# Fitting a Minibinder to a Helical Patch on an RNase H Domain

How does a small protein cover a greasy surface that has charges all around it? This site on an RNase H type-1 domain-containing protein poses that problem: its helices display valine, isoleucine, phenylalanine and methionine among lysine, arginine and acidic side chains. Burying the nonpolar groups is generally favorable, whereas taking water away from a charge is costly unless a partner replaces it.

The target sequence is: MVTMLLDETSPHRPTAGICTDGAHSIKRGVSQYRGIDLKTGNELFNKELGNQTVNISEFLGVVAAIKYIIETGYSPKVIYTDSITAITWVNNKKTASQKRHSDLKRAEVFLKAMSSEVDTIEVRHWNTTEWGEIPADFGNK

The starting binder, 65 residues forming two helices joined by a loop, is: QSDEEDREFVREFIRLRQRLIEFAIRYLDMPSDADEEEMEEYERELAEVQEAYKEMMAAMAAAEQ

Here is the predicted structure of the unmutated complex.
């Protein structure tokens, strides 16, 4: 039945694109982000950030995925994150962070300078309820 | 003018796009403790390349219609 097929395909877990996550390790006192290729399960990038907020880590992780897509020509041009804040900041090409970190300024300038390319890339929310934990999740406890 | 002028414009457009990408990625990848004056100069240069690219995009759009 066409309606049932459409309903079934709507909640399907994505199989392509880049998923990102940011985390803060209380044990190590550092923040980090990484990106996972949904097509292969391979880790595309992983970076430690020193002591940053989780919101900053989530945002910079999405920016790193944008950089990866632009740099490599990765397709599809879709990024998944479970951070609404990161999605908002990337769409605005500006953070609401009160912190004055050079990493944030550089990321904001990058997004604005590359706006023609960035506007062709879609950043989507990862539906943890339907799809389980985002594959980029660090699994920290 | 000529077909060659059109091809030359397209080649320059592609070159500018490559330069913009290279500059933007290098800027993003600079160390967080880099010389602030050098960073600001690089930001100005990046903005200049970005403006040139936007101008060429606008010129291409105008030529299409």
């Amino acid at each position: 039945m066409v309606t049932m097929l459409l309903d079934e395909t709507s909640p399907h877990r994505p199989t392509a694109g880049i998923c990102t996550d940011g985390a803060h390790s209380i044990k190590r006192g550092v923040s980090q982000y990484r990106g996972i290729d949904l097509k292969t399960g391979n880790e595309l990038f992983n970076k430690e950030l020193g002591n940053q907020t989780v919101n900053i880590s989530e945002f910079l992780g999405v920016v790193a995925a944008i950089k990866y897509i632009i740099e490599t020509g990765y397709s599809p041009k879709v990024i998944y994150t479970d951070s609404i804040t990161a999605i908002t900041w990337v769409n605005n090409k500006k953070t609401a962070s009160q912190k004055r970190h050079s990493d944030l300024k550089r990321a904001e300038v990058f997004l604005k300078a590359m706006s023609s390319e960035v506007d062709t890339i879609e950043v989507r929310h990862w539906n943890t309820t339907e799809w389980g934990e985002i594959p980029a999740d660090f699994g920290n406890k | 003018q000529s077909d060659e002028e059109d091809r030359e414009f397209v080649r320059e457009f592609i070159r500018l796009r490559q330069r913009l990408i290279e500059f933007a990625i290098r800027y993003l990848d600079m160390p967080s403790d880099a010389d602030e004056e050098e960073m600001e100069e690089y930001e100005r240069e990046l903005a200049e390349v970005q403006e040139a690219y936007k101008e060429m995009m606008a010129a291409m759009a105008a030529a299409e219609q």

All structures and binding outcomes here come from computed models of the complex, and none is measured. Each variant mutates the binder and is compared with the parent sequence, meaning the best design so far.

## Variant 1

Q: Binder Tyr27 rests against target Arg106 and Val109, and Leu28 nestles among target Val63, Lys67, Ala107 and Phe110. Do Y27I and L28W improve predicted binding?

A: No, a large regression is predicted, and the binder cannot be placed reliably. Tryptophan may be too bulky for the leucine's niche, although either mutation could be responsible.

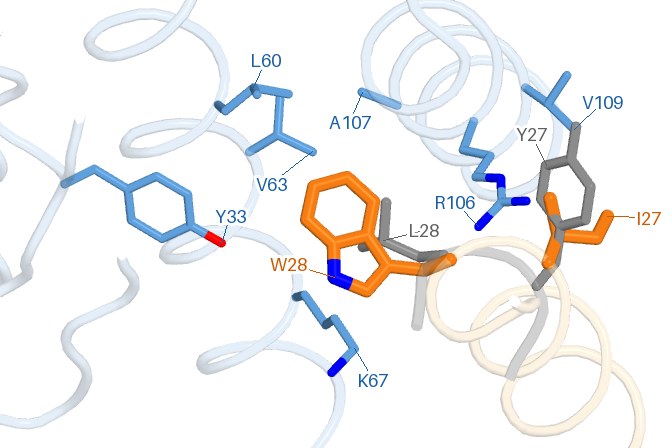
L28W and Y27I near target Val63, Lys67, Arg106 and Val109, with old side chains gray, new ones orange and target residues blue. Dashes in these pictures mark polar contacts in a single prediction; a bond that most other predictions lack is treated as absent in the text.

## Variant 2

Q: Binder Ile25 touches target Lys67 and Glu71, while Met30 and Met39 meet target Arg106. Would I25R, M30W and M39Q be expected to weaken binding?

A: Yes, weaker binding is predicted. Arg25 gains a salt bridge to target Glu71 and Gln39 a hydrogen bond to Arg106, but the loop loses its backbone bonds to target Ser102 and Arg106. Trp30 may be displacing the loop.

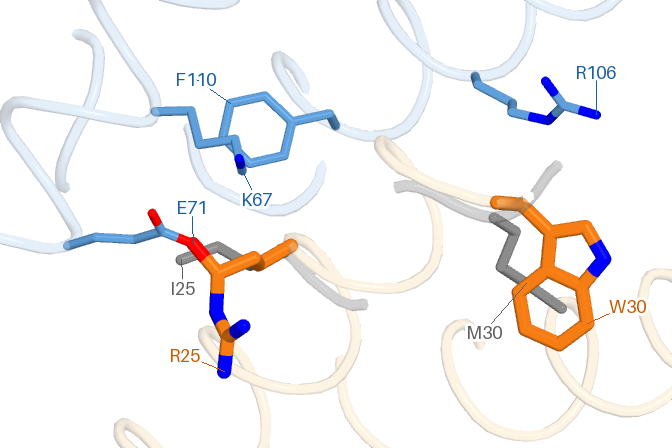
I25R and M30W with target Lys67, Glu71, Arg106 and Phe110.

## Variant 3

Q: Binder Leu20 and Ala24 both lie against target Met114, and Ala24 also meets Phe110. What do L20V and A24H do to computed affinity?

A: They sharply reduce predicted affinity, leaving no trustworthy complex. Histidine plausibly lacks room where alanine sits so close to the target.

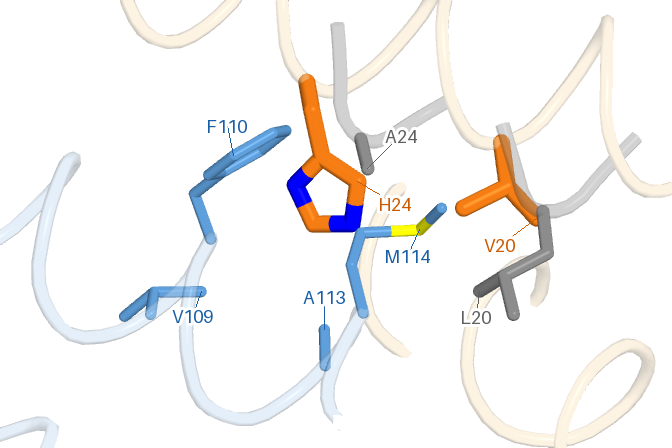
A24H and L20V with target Phe110, Ala113 and Met114.

## Variant 4

Q: Binder Ile21 contacts target Ile70 and Met114, and Ile25 contacts target Lys67 and Glu71. Do I21V and I25V make a better binder?

A: No, it is predicted to be about the same. Val21 keeps Ile70 but loses Met114, and Val25 keeps both partners, so this trimming seems tolerable. The starting design remains the parent sequence.

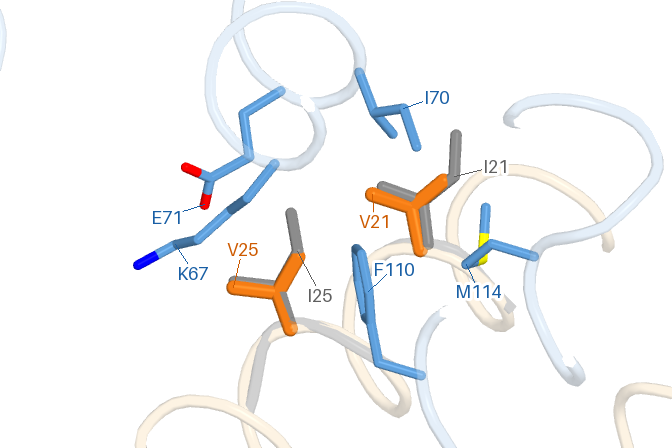
I25V and I21V with target Lys67, Ile70, Glu71 and Met114.

## Variant 5

Q: Binder Tyr27 covers target Arg106 and Val109, while Tyr53 and Met57 graze the area around target Ser116. Do Y27L, Y53W and M57V give a better or a worse binder?

A: A worse one, by prediction. Leu27 keeps the same partners, Trp53 only brushes Ser116, and Val57 has no lasting contact. Leucine may cover less surface than the ring, but no mutation is isolated.

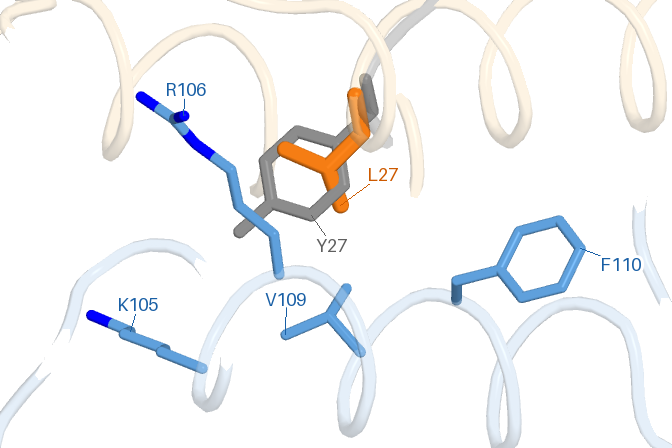
Y27L with target Lys105, Arg106, Val109 and Phe110.

## Variant 6

Q: The backbone of binder Ser32 hydrogen-bonds to target Ser102, and Gln50 leans on target Ala113. Do S32D and Q50G represent an improvement?

A: Yes, a predicted improvement, and both enter the parent sequence. Asp32 bonds to Ser102 and forms a salt bridge with target Arg106, which probably outweighs repulsion from nearby target Asp103. Gly50 hardly reaches Ala113, while binder Tyr53 settles against target Ser116, which may also help.

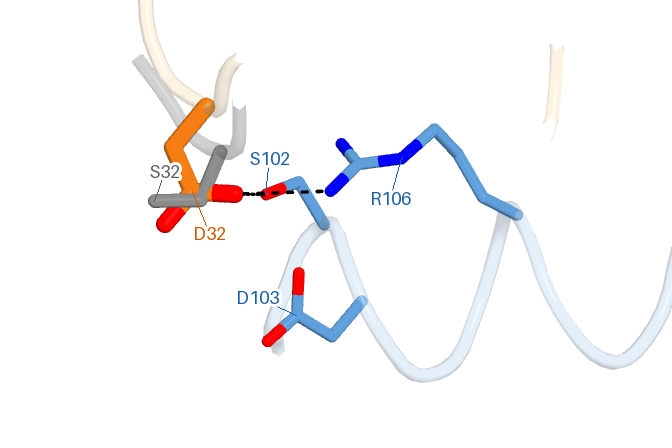
S32D with target Ser102, Asp103 and Arg106.

## Variant 7

Q: Binder Ile25 lies on target Lys67 and Glu71, Asp32 pairs with target Arg106, and Lys54 skims target Lys112, Ser115 and Ser116. Are I25M, D32N and K54I predicted to weaken binding?

A: Yes, weaker binding is expected. Asn32 hydrogen-bonds to target Ser102 and Arg106 but cannot form the salt bridge. Met25 reaches target Ile70 and Phe110, yet binder Leu28 loses target Val63 and Ala107. Lost charge and crowding are both plausible causes.

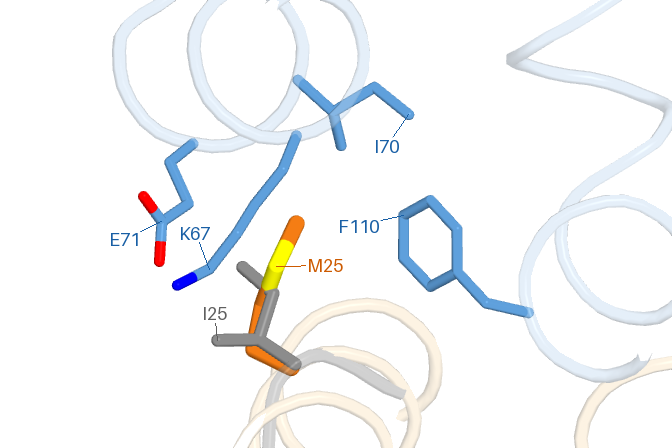
I25M with target Lys67, Ile70, Glu71 and Phe110.

## Variant 8

Q: Binder Leu46 sits on target Ala113, while Ala47 has no regular partner. What do L46A and A47L do to modelled affinity?

A: They raise predicted affinity, and both are kept. Leu47 covers target Val109 and Ala113, and binder Leu20 also gains Ala113, though some packing on target Phe110 and Arg106 is lost. One step along a helix turns a side chain about 100 degrees, which probably aims the leucine better at this nonpolar patch.

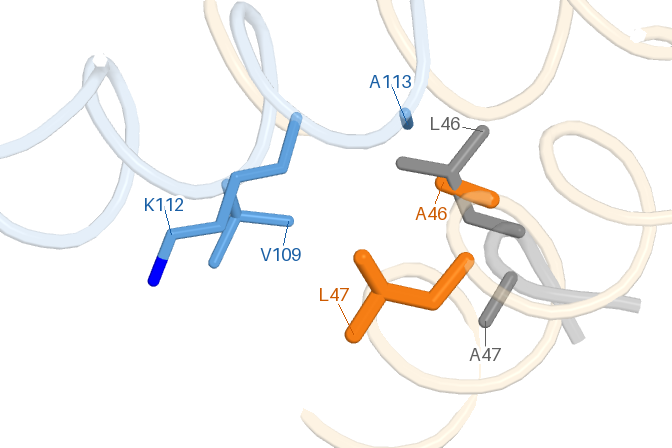
A47L and L46A with target Val109, Lys112 and Ala113.

## Variant 9

Q: Binder Ile21 touches target Ile70, Asp29 pairs with target Lys67, and Lys54 grazes target Ser115 and Ser116. Do I21V, D29E and K54R make a better binder?

A: No, a far worse one is predicted. Val21 nearly loses Ile70, but Glu29 keeps the salt bridge and Arg54 hydrogen-bonds to target Lys112 and Ser115. These contacts do not explain so large a drop.

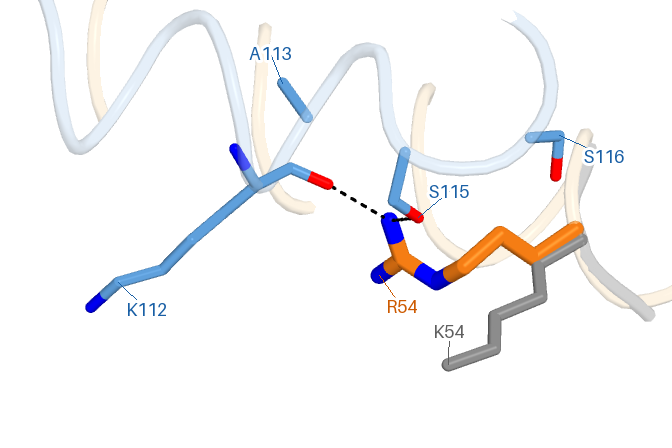
K54R with target Lys112, Ala113, Ser115 and Ser116.

## Variant 10

Q: Binder Tyr27 lies across target Arg106 and Val109, and Leu28 fills the niche by target Val63 and Phe110. Is the binder better or worse with Y27W and L28S?

A: Much worse, as modelled. Trp27 keeps its partners, but Ser28 trades the leucine's packing for a hydrogen bond to target Lys67, which loses its salt bridge with binder Asp29. An emptied nonpolar niche is the likely cost.

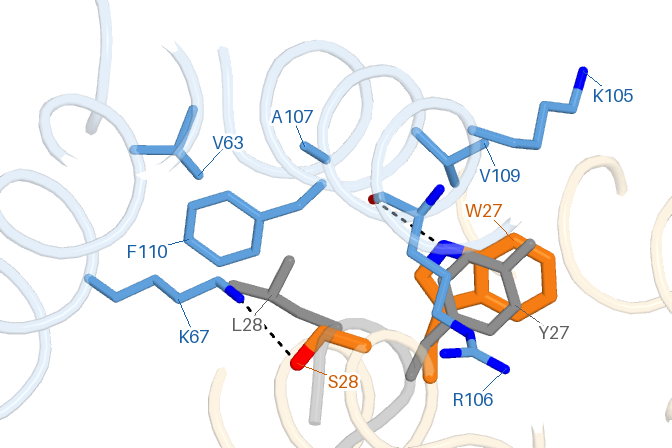
L28S and Y27W with target Val63, Lys67, Arg106 and Phe110.

## Variant 11

Q: Binder Ala24 abuts target Met114, and Pro31 just reaches target Arg106. Do A24E and P31E improve modelled binding?

A: No, a severe regression is predicted, with no dependable binding arrangement. Glu24 would probably bury a charge in a tight, greasy space, and removing proline may also loosen the loop.

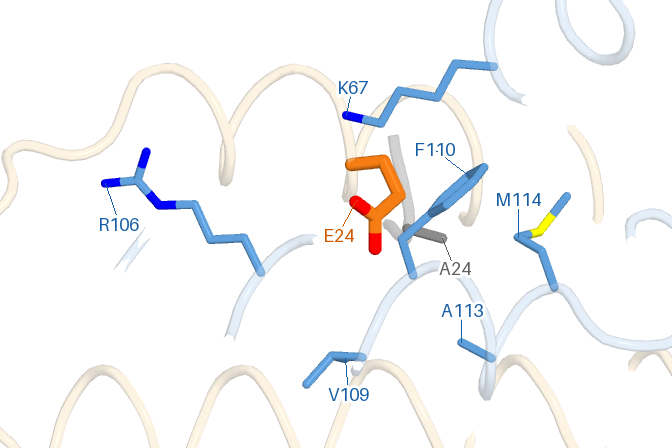
A24E with target Val109, Phe110, Ala113 and Met114.

## Variant 12

Q: Binder Asp32 engages target Ser102 and Arg106, while Lys54 brushes target Ser115 and Ser116. Would a variant with D32Y and K54W be expected to bind less well than the parent sequence?

A: Yes, far weaker binding is predicted, and the binder's position becomes uncertain. Losing the loop's salt bridge may contribute, as may the bulk of either ring.

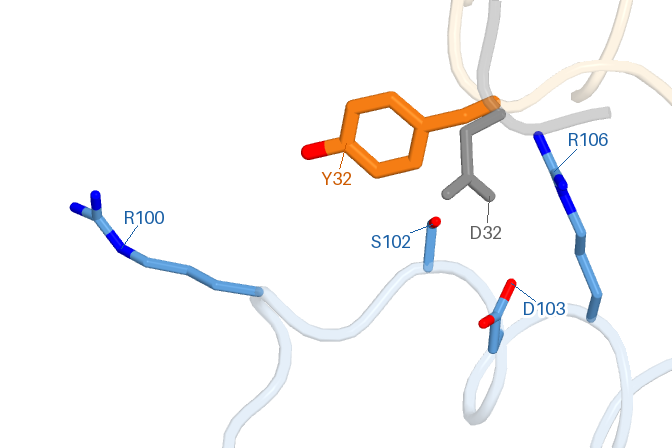
D32Y with target Arg100, Ser102, Asp103 and Arg106.

## Variant 13

Q: Binder Leu28 occupies its niche beside target Phe110, and Glu43 pairs with target Lys105 and touches Val109. How do L28P and E43F affect computed affinity?

A: They greatly reduce predicted affinity. Phe43 spreads over target Lys105, Arg106 and Val109, but Pro28 retains only a backbone bond to Arg106. Proline gives up the leucine's packing and may distort the end of the first helix.

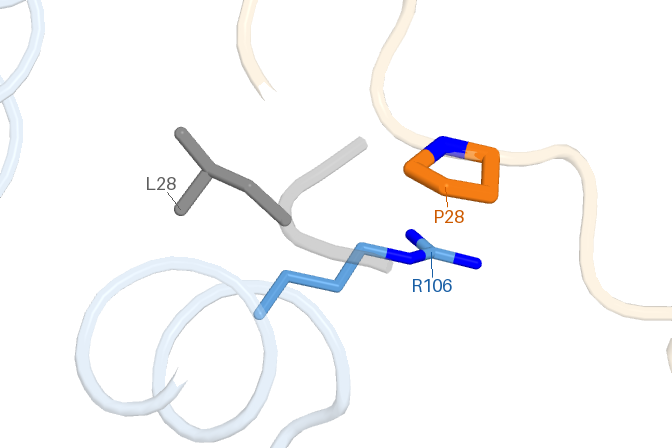
L28P near target Arg106, with the old binder laid onto the new pose.

## Variant 14

Q: Binder Ile25 contacts target Lys67, Glu71 and Phe110, Glu43 pairs with target Lys105, and Met57 grazes target Ser116. Do I25V, E43R and M57E make a better binder?

A: Yes, they are predicted to, and all three join the parent sequence. Glu57 hydrogen-bonds to Ser116, and binder Ala24 regains Phe110 as Val25 releases it. Arg43 still touches target Val109 but lacks the salt bridge, and binder Leu28 loses its backbone bond to target Arg106. The new bond or a closer fit may explain the gain, but the credit cannot be divided.

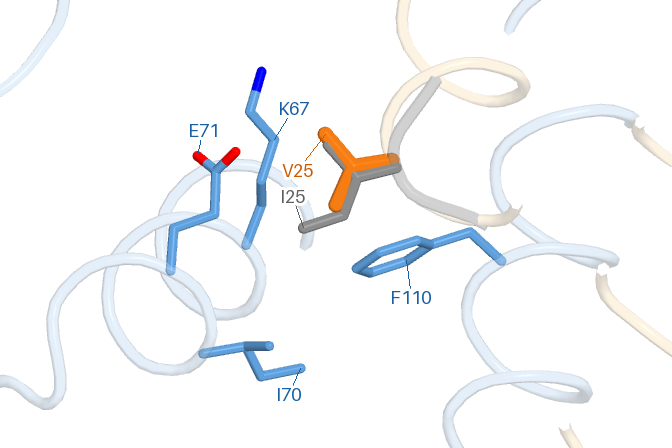
I25V with target Lys67, Ile70, Glu71 and Phe110.

## Variant 15

Q: Binder Glu4 and Glu8, early in the first helix, have no lasting target contact. Do E4P and E8R make the binder better or worse?

A: Neither; predicted binding stays comparable, and the parent sequence stands. Binder Leu28 recovers its backbone bond, but both new residues remain off the interface, which probably explains the tolerance.

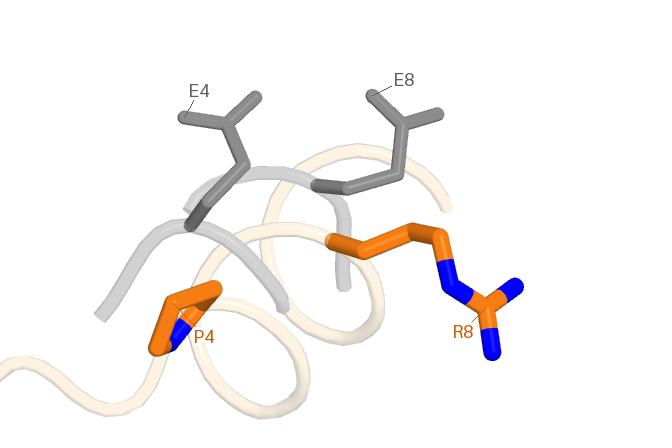
E4P and E8R, with no target residue close enough to draw.

## Variant 16

Q: Binder Asp6, Gln18 and Glu36 have no consistent target partners. Do D6E, Q18A and E36R represent an improvement?

A: No; predicted binding is neither better nor worse, and they are not kept. None engages the target. Binder Leu28 again recovers its backbone bond, suggesting that this bond counts for little.

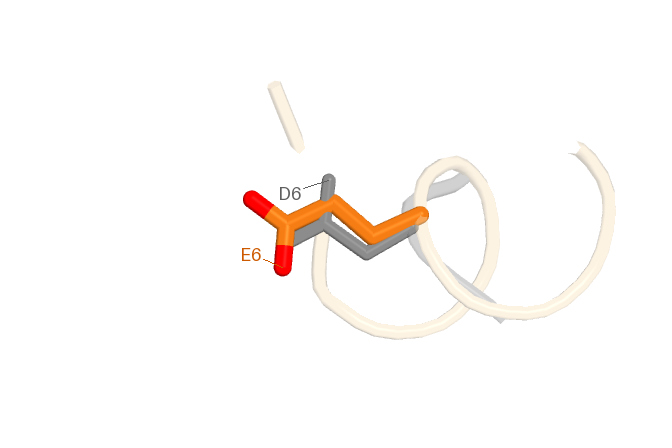
D6E, with no target residue near enough to appear.

## Variant 17

Q: Binder Ile21 meets target Ile70, Val25 meets target Lys67 and Glu71, and Ala46 skims target Ala113. Are I21V, V25T and A46K expected to weaken binding?

A: Yes, much weaker binding is predicted, and no credible complex emerges. Shrinking position 21 while making position 25 polar may erode the nonpolar face, though Lys46 could also interfere.

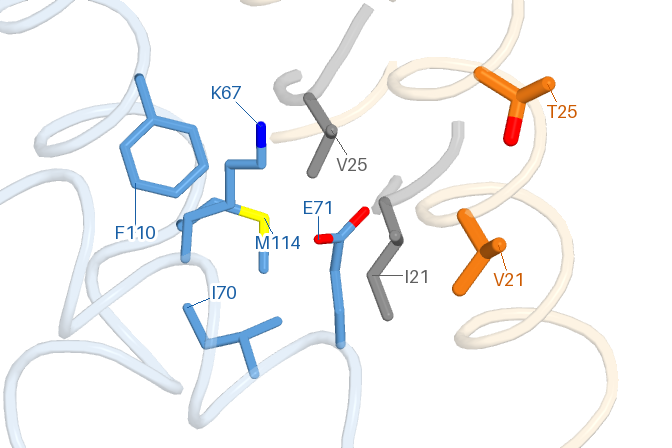
V25T and I21V laid onto the earlier design's pose, near target Lys67, Ile70, Glu71 and Met114.

## Variant 18

Q: Binder Asp29 pairs with target Lys67, Glu37 has no steady partner, and Lys54 brushes target Ser115 and Ser116. What do D29V, E37R and K54R do to modelled affinity?

A: They leave predicted affinity about where it is, and are not adopted. Val29 rests against Lys67 without a salt bridge, while Arg54 bonds to target Ser115 and the backbone of Lys112 and Ala113. These effects may cancel, or each may be small.

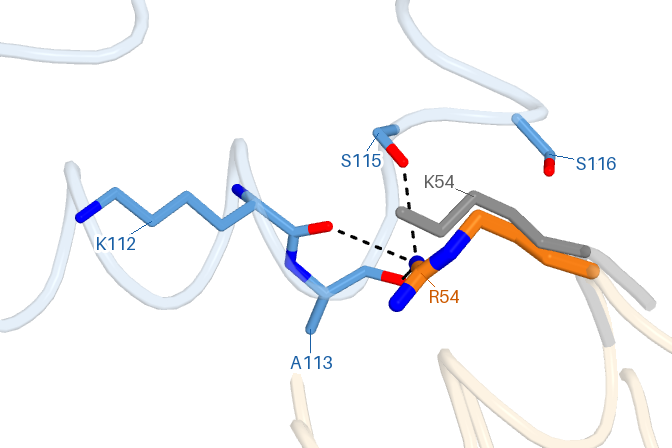
K54R beside target Lys112, Ala113, Ser115 and Ser116.

## Variant 19

Q: Binder Asp6, Leu16 and Ala62 make no persistent target contact. Do D6E, L16V and A62E make a better binder?

A: No, it is predicted to be much the same, presumably because the replacements also stay clear of the target. The parent sequence is unchanged.

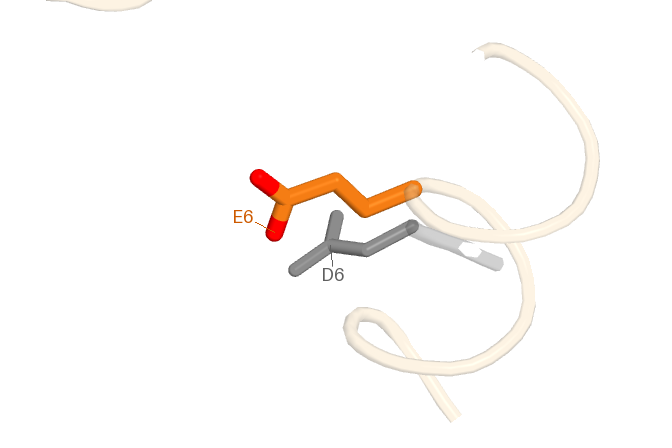
D6E, with no target residue within drawing range.

## What the target wants

The best design is variant 14, which carries I25V, S32D, E43R, L46A, A47L, Q50G and M57E. It is predicted to bind far better than the start, with a confidently modelled interface.

Its sequence is: QSDEEDREFVREFIRLRQRLIEFAVRYLDMPDDADEEEMEEYRREALEVGEAYKEMEAAMAAAEQ

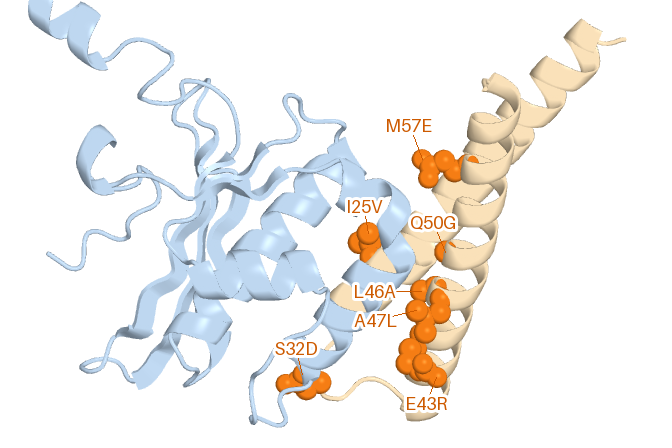
The final complex, with the target pale blue, the binder pale orange and side chains that differ from the start as orange spheres.

The predictions favor a closely fitted nonpolar face on the binder's first helix: Leu20 and a small Ala24 against target Met114, Ile21 on target Ile70, Tyr27 over target Arg106 and Val109, and Leu28 among target Val63, Lys67, Ala107 and Phe110. Position 25 accepts valine or isoleucine. On the second helix, they favor leucine at 47, paired with alanine at 46, to cover target Val109 and Ala113.

Around that core, the favored design places polar partners: Asp32 for target Ser102 and Arg106, Arg17 and Tyr53 for target Glu117, and Glu57 for target Ser116. The salt bridges from binder positions 29 and 43 appear replaceable, at least alongside other mutations.

The predictions argue against bulk or charge at binder position 24, tryptophan, serine or proline at 28, and giving up the negative charge at 32. Valine at 21 is doubtful, tolerated in one variant but present in two that fare far worse. Because every variant combines mutations, each of these preferences remains an inference.